# A helical minibinder against a fungal WH1 domain

We begin with a 68-residue minibinder whose helices have no reliably predicted position on the target, a WH1 domain-containing protein from Agaricomycetes incertae sedis. The sequence we use may represent just one domain of that protein.

Here is the target: MPTLSTISSDDKSRIKTSIPSSNSKILTATLARVYCAHPDPNSWAYAGLQGALALTMDKNSGGFGFKLVDLLGTRGVIWEHEIWEPFEYHMDRPFFHSFAGDECMIGLVFADESEARTMYKKVTSRKQSSGMSSRIRPCCARTSLTHGLSSQIG

And here is the starting design: MSKLEEEAFELLSKLFKLARENGYNKKPLEEADNFFIKLINEVPEDEEYLKKIIKKLKKLIKKYEKAQ

Co-folded model of the target and the binder:
């Protein structure tokens, strides 16, 4: 992993504690803030989530995902998104990337352009290390990730 | 993306970095969020408007660099 100028040595220790290497491989991590296009799908709003955003590969399943680690306290991973195929990851701006989340578009605002570019490269050039990677999302198997954004009245 | 828009986002990146150096100080983050929302939601095409945003961002950066 390239040098992470937005992530201090203390931050790295917190990330490693929150994402144990026995379970996951961290491909890159950088400071990020999470935005969502909800309730208006045409307008971004801050989701109230910030910290160290790690791109990870699950060592058991080979699936990729994002994990956001709290850097202000000891809450560990405060937000996750599982990457299922097909996955379209957009670099809308050098410091802002977006993709379709489970309930709304998700936007990631980065504090460093070089680290954002590294994240983009790692996400878009990721290689499946096993044939069991999360290529197809399990239908109807959703977890607490959607409860962190806000409920919708259908 | 225009050169002015690129400059504005570069300045926003500096504000987010300053917020990190201040232990996620809410004020730099709130001000950066406001400008980010303007840029990404409004998609401003007026160069004079972008220049005004850039000028304000530069003032904010100087303000928070001195507050450290």
């Amino acid at each position: 992993m390239p040098t992470l100028s937005t992530i201090s040595s203390d931050d790295k220790s917190r990330i490693k504690t929150s994402i144990p290497s026995s379970n996951s491989k961290i491909l890159t991590a950088t400071l990020a803030r999470v935005y969502c296009a909800h309730p208006d799908p045409n307008s971004w709003a801050y989701a109230g989530l910030q910290g160290a955003l790690a791109l990870t590969m699950d060592k058991n399943s080979g699936g990729f995902g994002f994990k956001l680690v709290d850097l202000l306290g000891t809450r560990g991973v405060i937000w996750e998104h599982e990457i299922w195929e097909p996955f379209e990851y957009h670099m809308d701006r050098p410091f802002f990337h977006s993709f379709a989340g489970d309930e709304c578009m998700i936007g990631l605002v980065f504090a460093d352009e070089s680290e954002a570019r590294t994240m983009y490269k790692k996400v878009t050039s990721r290689k499946q290390s096993s044939g069991m990677s999360s290529r197809i999302r399990p239908c109807c198997a959703r977890t607490s990730l959607t409860h962190g954004l806000s409920s919708q009245i259908g | 993306m225009s050169k002015l828009e690129e400059e504005a986002f570069e300045l926003l990146s500096k504000l987010f970095k300053l917020a990190r150096e201040n232990g996620y100080n809410k004020k730099p983050l709130e001000e950066a969020d406001n400008f980010f929302i303007k840029l990404i939601n409004e998609v401003p095409e007026d160069e004079e408007y972008l220049k005004k945003i850039i000028k304000k961002l530069k003032k904010l950066i100087k303000k928070y660099e001195k507050a450290q």

Every structure and binding effect here is a computed guess, presumably reasonable but never measured. Each mutant is built on the best design so far, the incumbent, and compared with it. Substitutions are always in the binder, and I'll say when a residue belongs to the target.

## The helices and the loop between them

It would seem that L29F, on helix 2, leaves predicted affinity for the target where it was. Leucine becomes a larger, aromatic side chain, but neither version settles into a dependable pose, so we have no contacts to interpret.

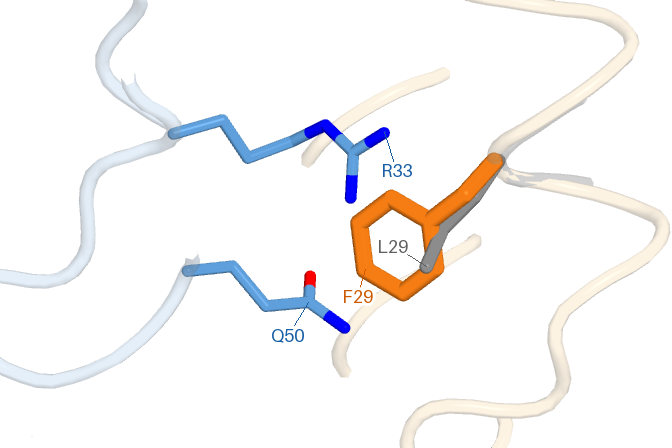
L29F near target R33 and Q50, with the old side chain gray, the new one orange and target residues blue. Here and below, any dashes link polar atoms that lie close in one sampled model; a bond that most other predictions lack is treated as absent in the text.

Let's talk about D33K, which doesn't appreciably change predicted binding. This reverses a charge on helix 2. The lysine is modelled hydrogen bonding to the backbone of target S5 and resting against target T6, but those contacts bring no evident advantage, and we keep the aspartate.

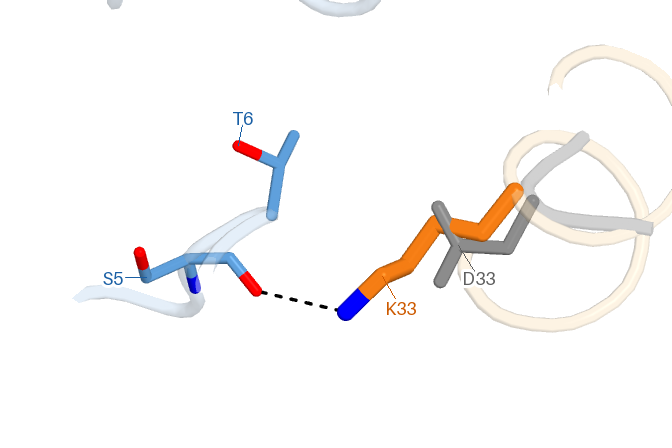
D33K with target S5 and T6, the old binder laid onto the new pose.

With E10R/N41D in place, computed binding is about the same as for the incumbent. On helix 1, R10 only grazes target F95, while on helix 2, D41 hydrogen bonds to the backbone of target W44. Polar groups must give up water to pair with each other, which may be why so little is gained.

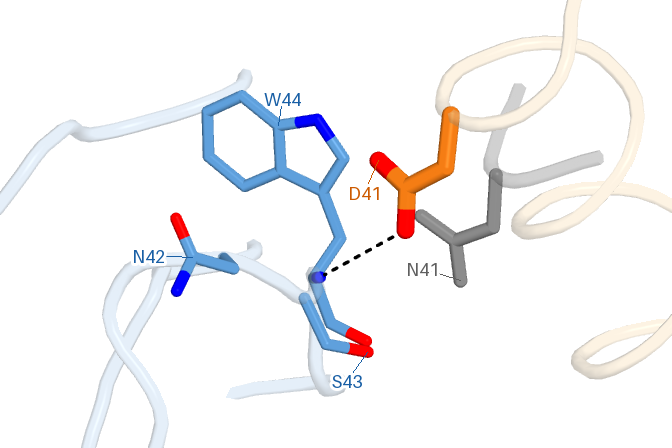
N41D beside target N42, S43 and W44.

Here's what Y24T does to this binder: it keeps predicted affinity essentially unchanged. A large aromatic in the loop becomes a small polar residue, and the binder's placement is as uncertain as before.

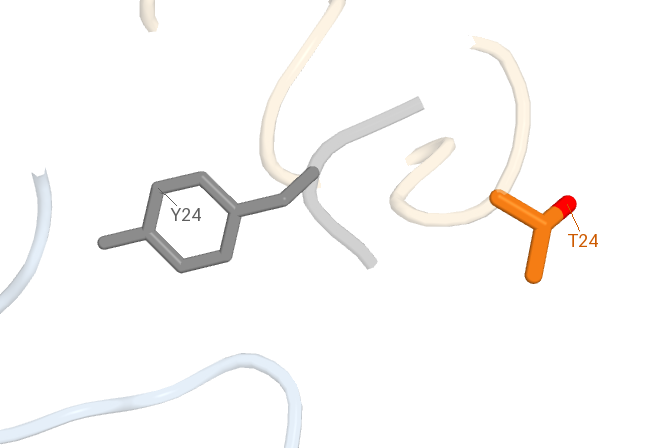
Y24T, the old binder laid onto the new pose, with no target residue near enough to draw.

My note on F9L/E10D reads: probably neutral for predicted binding. Both helix 1 side chains shrink while keeping their character, one hydrophobic and one acidic. There is still no clear docking arrangement.

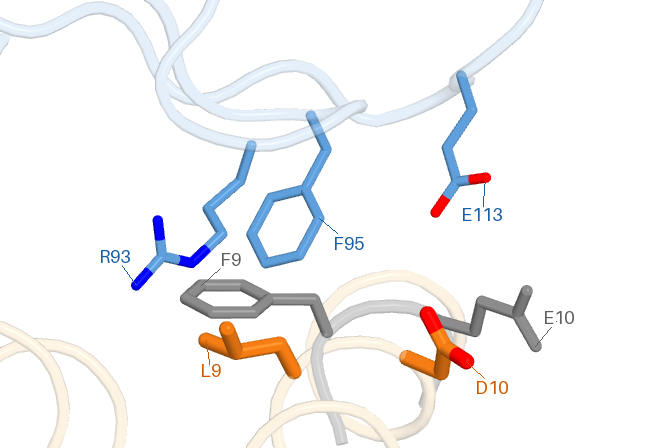
F9L/E10D with target R93, F95 and E113.

Set the F9Q mutant against the incumbent, and its modelled binding is indistinguishable. A polar amide in place of the ring leaves the pose unresolved, and the starting design remains our incumbent.

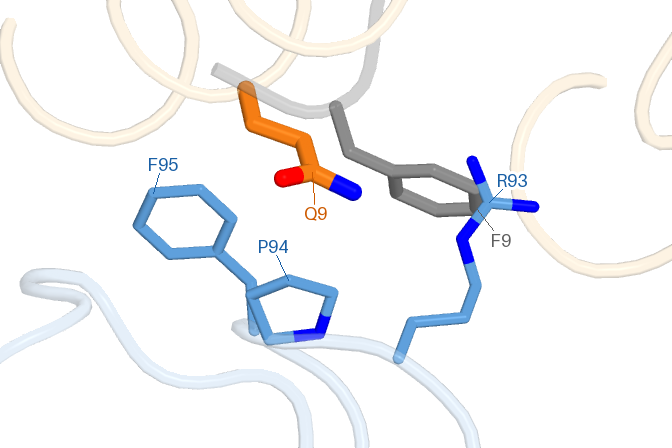
F9Q with target R93, P94 and F95.

## The hydrophobic faces of the helices

It would seem that I37L leaves predicted affinity far higher, and this mutant becomes the incumbent. We now have a credible pose, with L37 on helix 2 nestled against target Y35 and W44.

Notice how small the chemical change is. Isoleucine and leucine have the same atoms, but leucine branches farther from the backbone and is generally more comfortable in a helix. Its shape may simply fit those aromatic rings better.

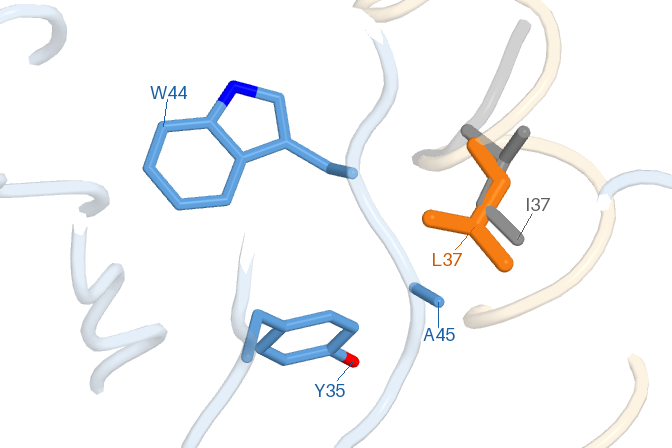
I37L with target Y35, W44 and A45.

Let's talk about F9Q/F16T. It is predicted to hurt binding severely. In the incumbent, F9 lies against target R93 and F95, and F16 against target R33, F95 and V109. With both rings replaced by polar side chains, the pose becomes uncertain again. Lost hydrophobic burial is the likely cause, although we can't divide the blame. The earlier tie for F9Q tells us little, since that design had no defined interface to lose.

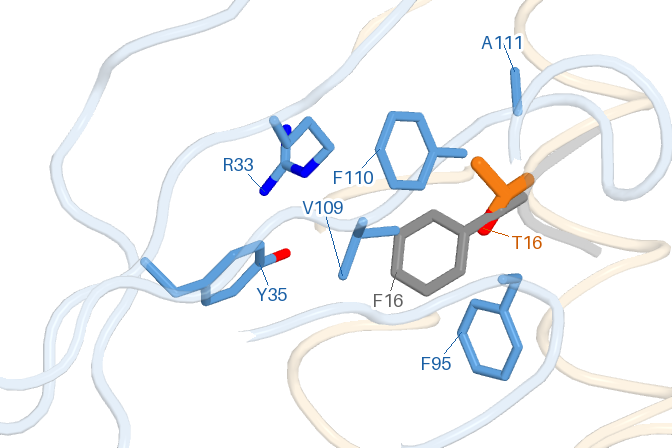
F16T, the mutant laid onto the earlier design's pose, with target R33, Y35, F95, V109, F110 and A111.

With L29F in place, now alongside L37, predicted binding is far weaker than for the incumbent. L29 just brushes target R33 and Q50, whereas F29 leans against target R33. Closer contact sounds helpful, so the contacts don't explain this loss. We stay with I37L alone.

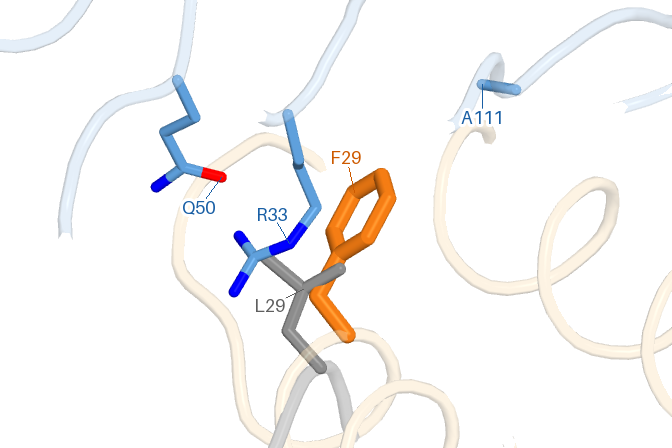
L29F with target R33, Q50 and A111.

## Around target L31 and W44

Here's what R20F does to this binder: it raises predicted affinity, and we carry it forward. The arginine on helix 1 touches target L31 and A111. Phenylalanine keeps those partners and adds target A32 and R33, while binder K17 also comes against target A111. A ring plausibly suits this largely nonpolar patch better, and it removes a positive charge from the neighbourhood of a target arginine.

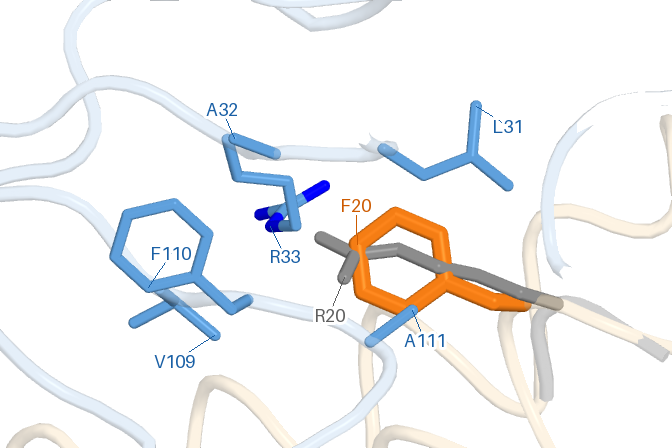
R20F with target L31, A32, R33, V109, F110 and A111.

Y24F goes down as probably a neutral change in computed binding. The loop tyrosine meets target L72, and without its hydroxyl the ring also reaches target L31, Q50, G51 and L71. Touching more residues evidently needn't mean a better prediction. The incumbent keeps Y24.

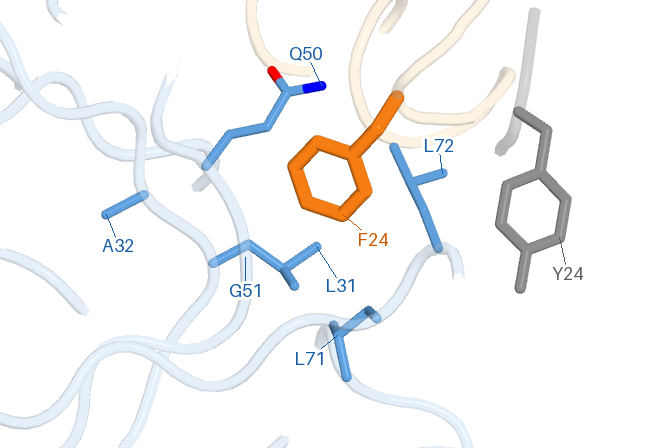
Y24F, the old binder laid onto the new pose, with target L31, A32, Q50, G51, L71 and L72.

The F20Y/I40M mutant is set against the incumbent, and its predicted binding is inferior. Y20 retains target L31 and A111 but gives up target A32 and R33. M40 sits against target W44 and F96, as the isoleucine does. Elsewhere, binder L12 picks up target F95, and binder K17 leaves target A111.

The added hydroxyl may be unwelcome in a nonpolar patch, or the flexible methionine may cost more to hold still. This pair can't tell us which, and we take neither.

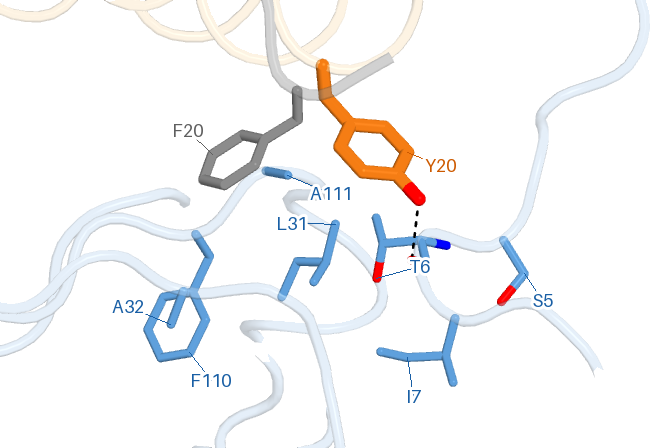
F20Y with target S5, T6, I7, L31, A32, F110 and A111.

It would seem that N41W leaves predicted affinity much lower. N41 fits against target S43 and W44 and hydrogen bonds to the backbone of that target tryptophan. W41 spreads across target N42, S43 and W44 but loses the bond, and binder K17 loses its contact with target A111. I infer that this target loop prefers a compact polar partner to extra bulk.

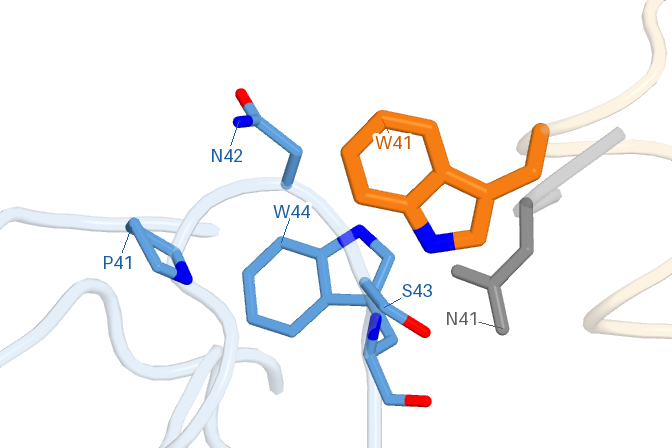
N41W with target P41, N42, S43 and W44.

## Around target R93 and F95

Let's talk about F9Y/L29F. It helps predicted binding, and both substitutions join the incumbent. Y9 keeps the same partners as phenylalanine, target R93 and F95. F29 turns the leucine's glancing contact with target R33 and Q50 into real packing.

Remember that L29F is neutral in the starting design and strongly unfavourable with I37L alone. Here it has both F20 and Y9 for company, and it also reaches target Q50. Its value probably depends on that context, but we can't credit either substitution separately.

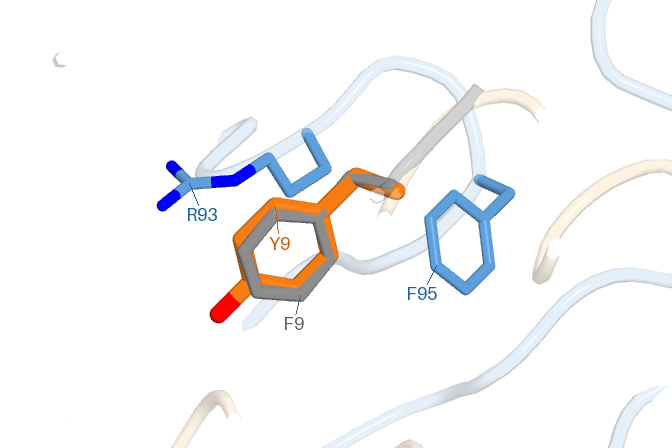
F9Y with target R93 and F95.

With Y9D in place, expected binding is about the same as for the incumbent. The aspartate forms a salt bridge with target R93 and still touches target F95. Binder L12 gains target F95, while binder F16 and F20 both lose target R33. Charge pairing may offset the lost packing, which suggests that position 9 has more than one way to meet an arginine. We keep Y9.

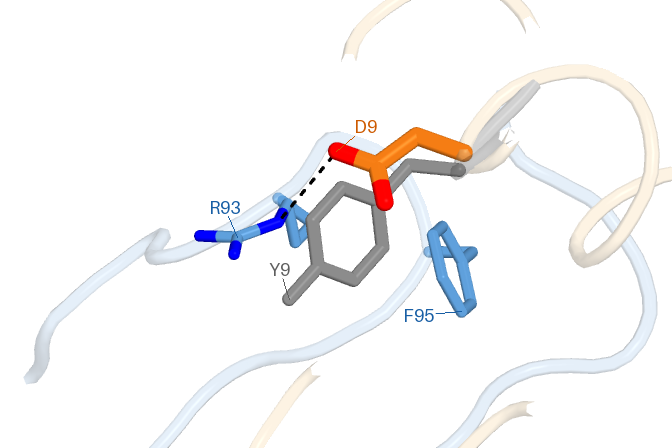
Y9D with target R93 and F95.

Here's what Y9F/S13I does: it sharply lowers predicted affinity. F9 still meets target R93 and F95. I13 still touches target F95 but cannot make the serine's hydrogen bond to target E113. Binder F16 loses target F95, and binder K17 loses both target A111 and its salt bridge to target D112. A new salt bridge from binder E5 to target R93 doesn't rescue the mutant.

Disruption along the target's acidic edge is a tempting explanation. But this mutant also restores the pairing of F9 with F29, which we have seen fare badly, so S13I may not be solely responsible.

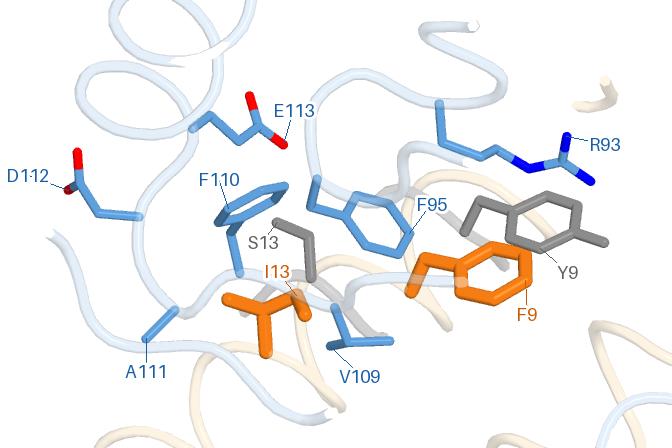
Y9F/S13I with target R93, F95, V109, F110, A111, D112 and E113.

## Along helix 2

I would annotate I40M/N41M as probably a much worse binder, going by the prediction. M40 keeps target F96 but loses target W44. M41 touches target N42 and S43, giving up both the packing and the backbone hydrogen bond with target W44. Binder F36 trades target F95 and V109 for target W44, and binder L12 gains target F95.

As with N41W, a large setback accompanies the loss of that hydrogen bond. Still, I40M also appears in an earlier losing pair, so either substitution could contribute.

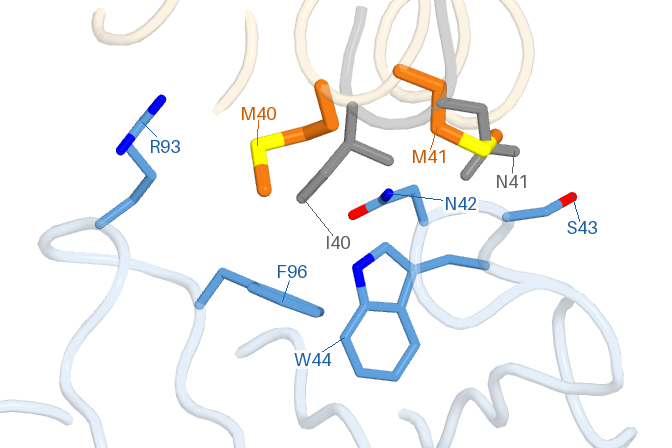
I40M/N41M with target N42, S43, W44, R93 and F96.

Set the D33W mutant against the incumbent, and its modelled binding is far inferior. Binder D33 makes a salt bridge with target R33, and both hydrogen bonds to and rests against target Y35. Tryptophan replaces these with packing against target A32, R33, V109 and F110, and the whole binder shifts.

In that shifted pose, binder F16 exchanges target R33 and V109 for target A111, which binder K17 loses. Binder E5 pairs with target R93, and binder F20 reaches target T6. The aspartate's polar interactions probably help hold the helices in register, a job that a bulky ring seems unable to do.

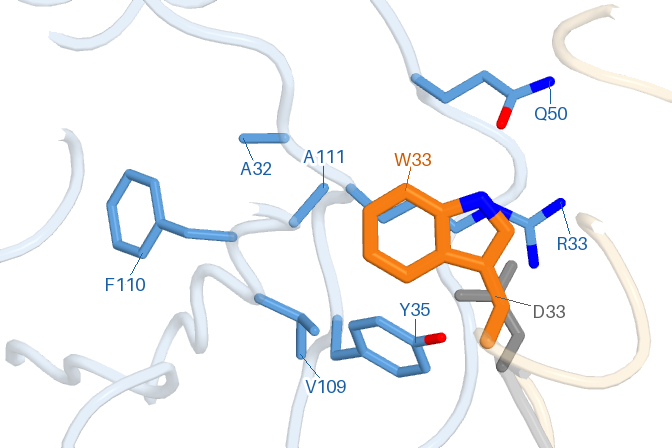
D33W, the old binder laid onto the new pose, with target A32, R33, Y35, Q50, V109, F110 and A111.

## The interface as a whole

The best design overall is F9Y/R20F/L29F/I37L. It has a confidently modelled interface and is predicted to bind far better than the start.

Here is its sequence: MSKLEEEAYELLSKLFKLAFENGYNKKPFEEADNFFLKLINEVPEDEEYLKKIIKKLKKLIKKYEKAQ

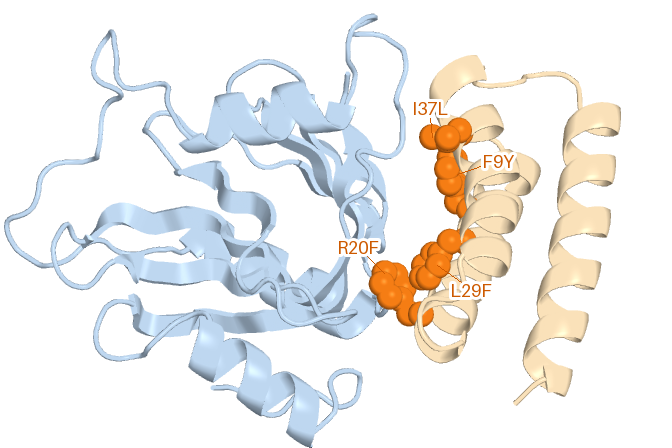
The final complex, with the target pale blue, the binder pale orange and the side chains that differ from the start as orange spheres.

So what does this target want? The predictions favor a hydrophobic face shared between the helices. The clearest individual gains come from leucine at binder position 37, against target Y35 and W44, and phenylalanine at 20, on the patch around target L31 and A111. Binder F16, F36 and I40 complete that face over target F95, F96 and V109, though none is tested alone.

Around it, they favor well-matched polar partners: aspartate at 33 for target R33 and Y35, and asparagine at 41 for the backbone of target W44. With less direct evidence, they also support serine at 13 for target E113 and lysine at 17 for target D112.

There is some freedom at position 9, which takes tyrosine or aspartate, and at 24, which takes tyrosine or phenylalanine. Phenylalanine at 29 is part of a gain only when it arrives with Y9 in a design carrying F20.

The predictions argue against making positions 9 and 16 polar together, against the tested pairs containing methionine at 40, and against trading the hydrogen-bonding side chains at 33 or 41 for hydrophobic bulk.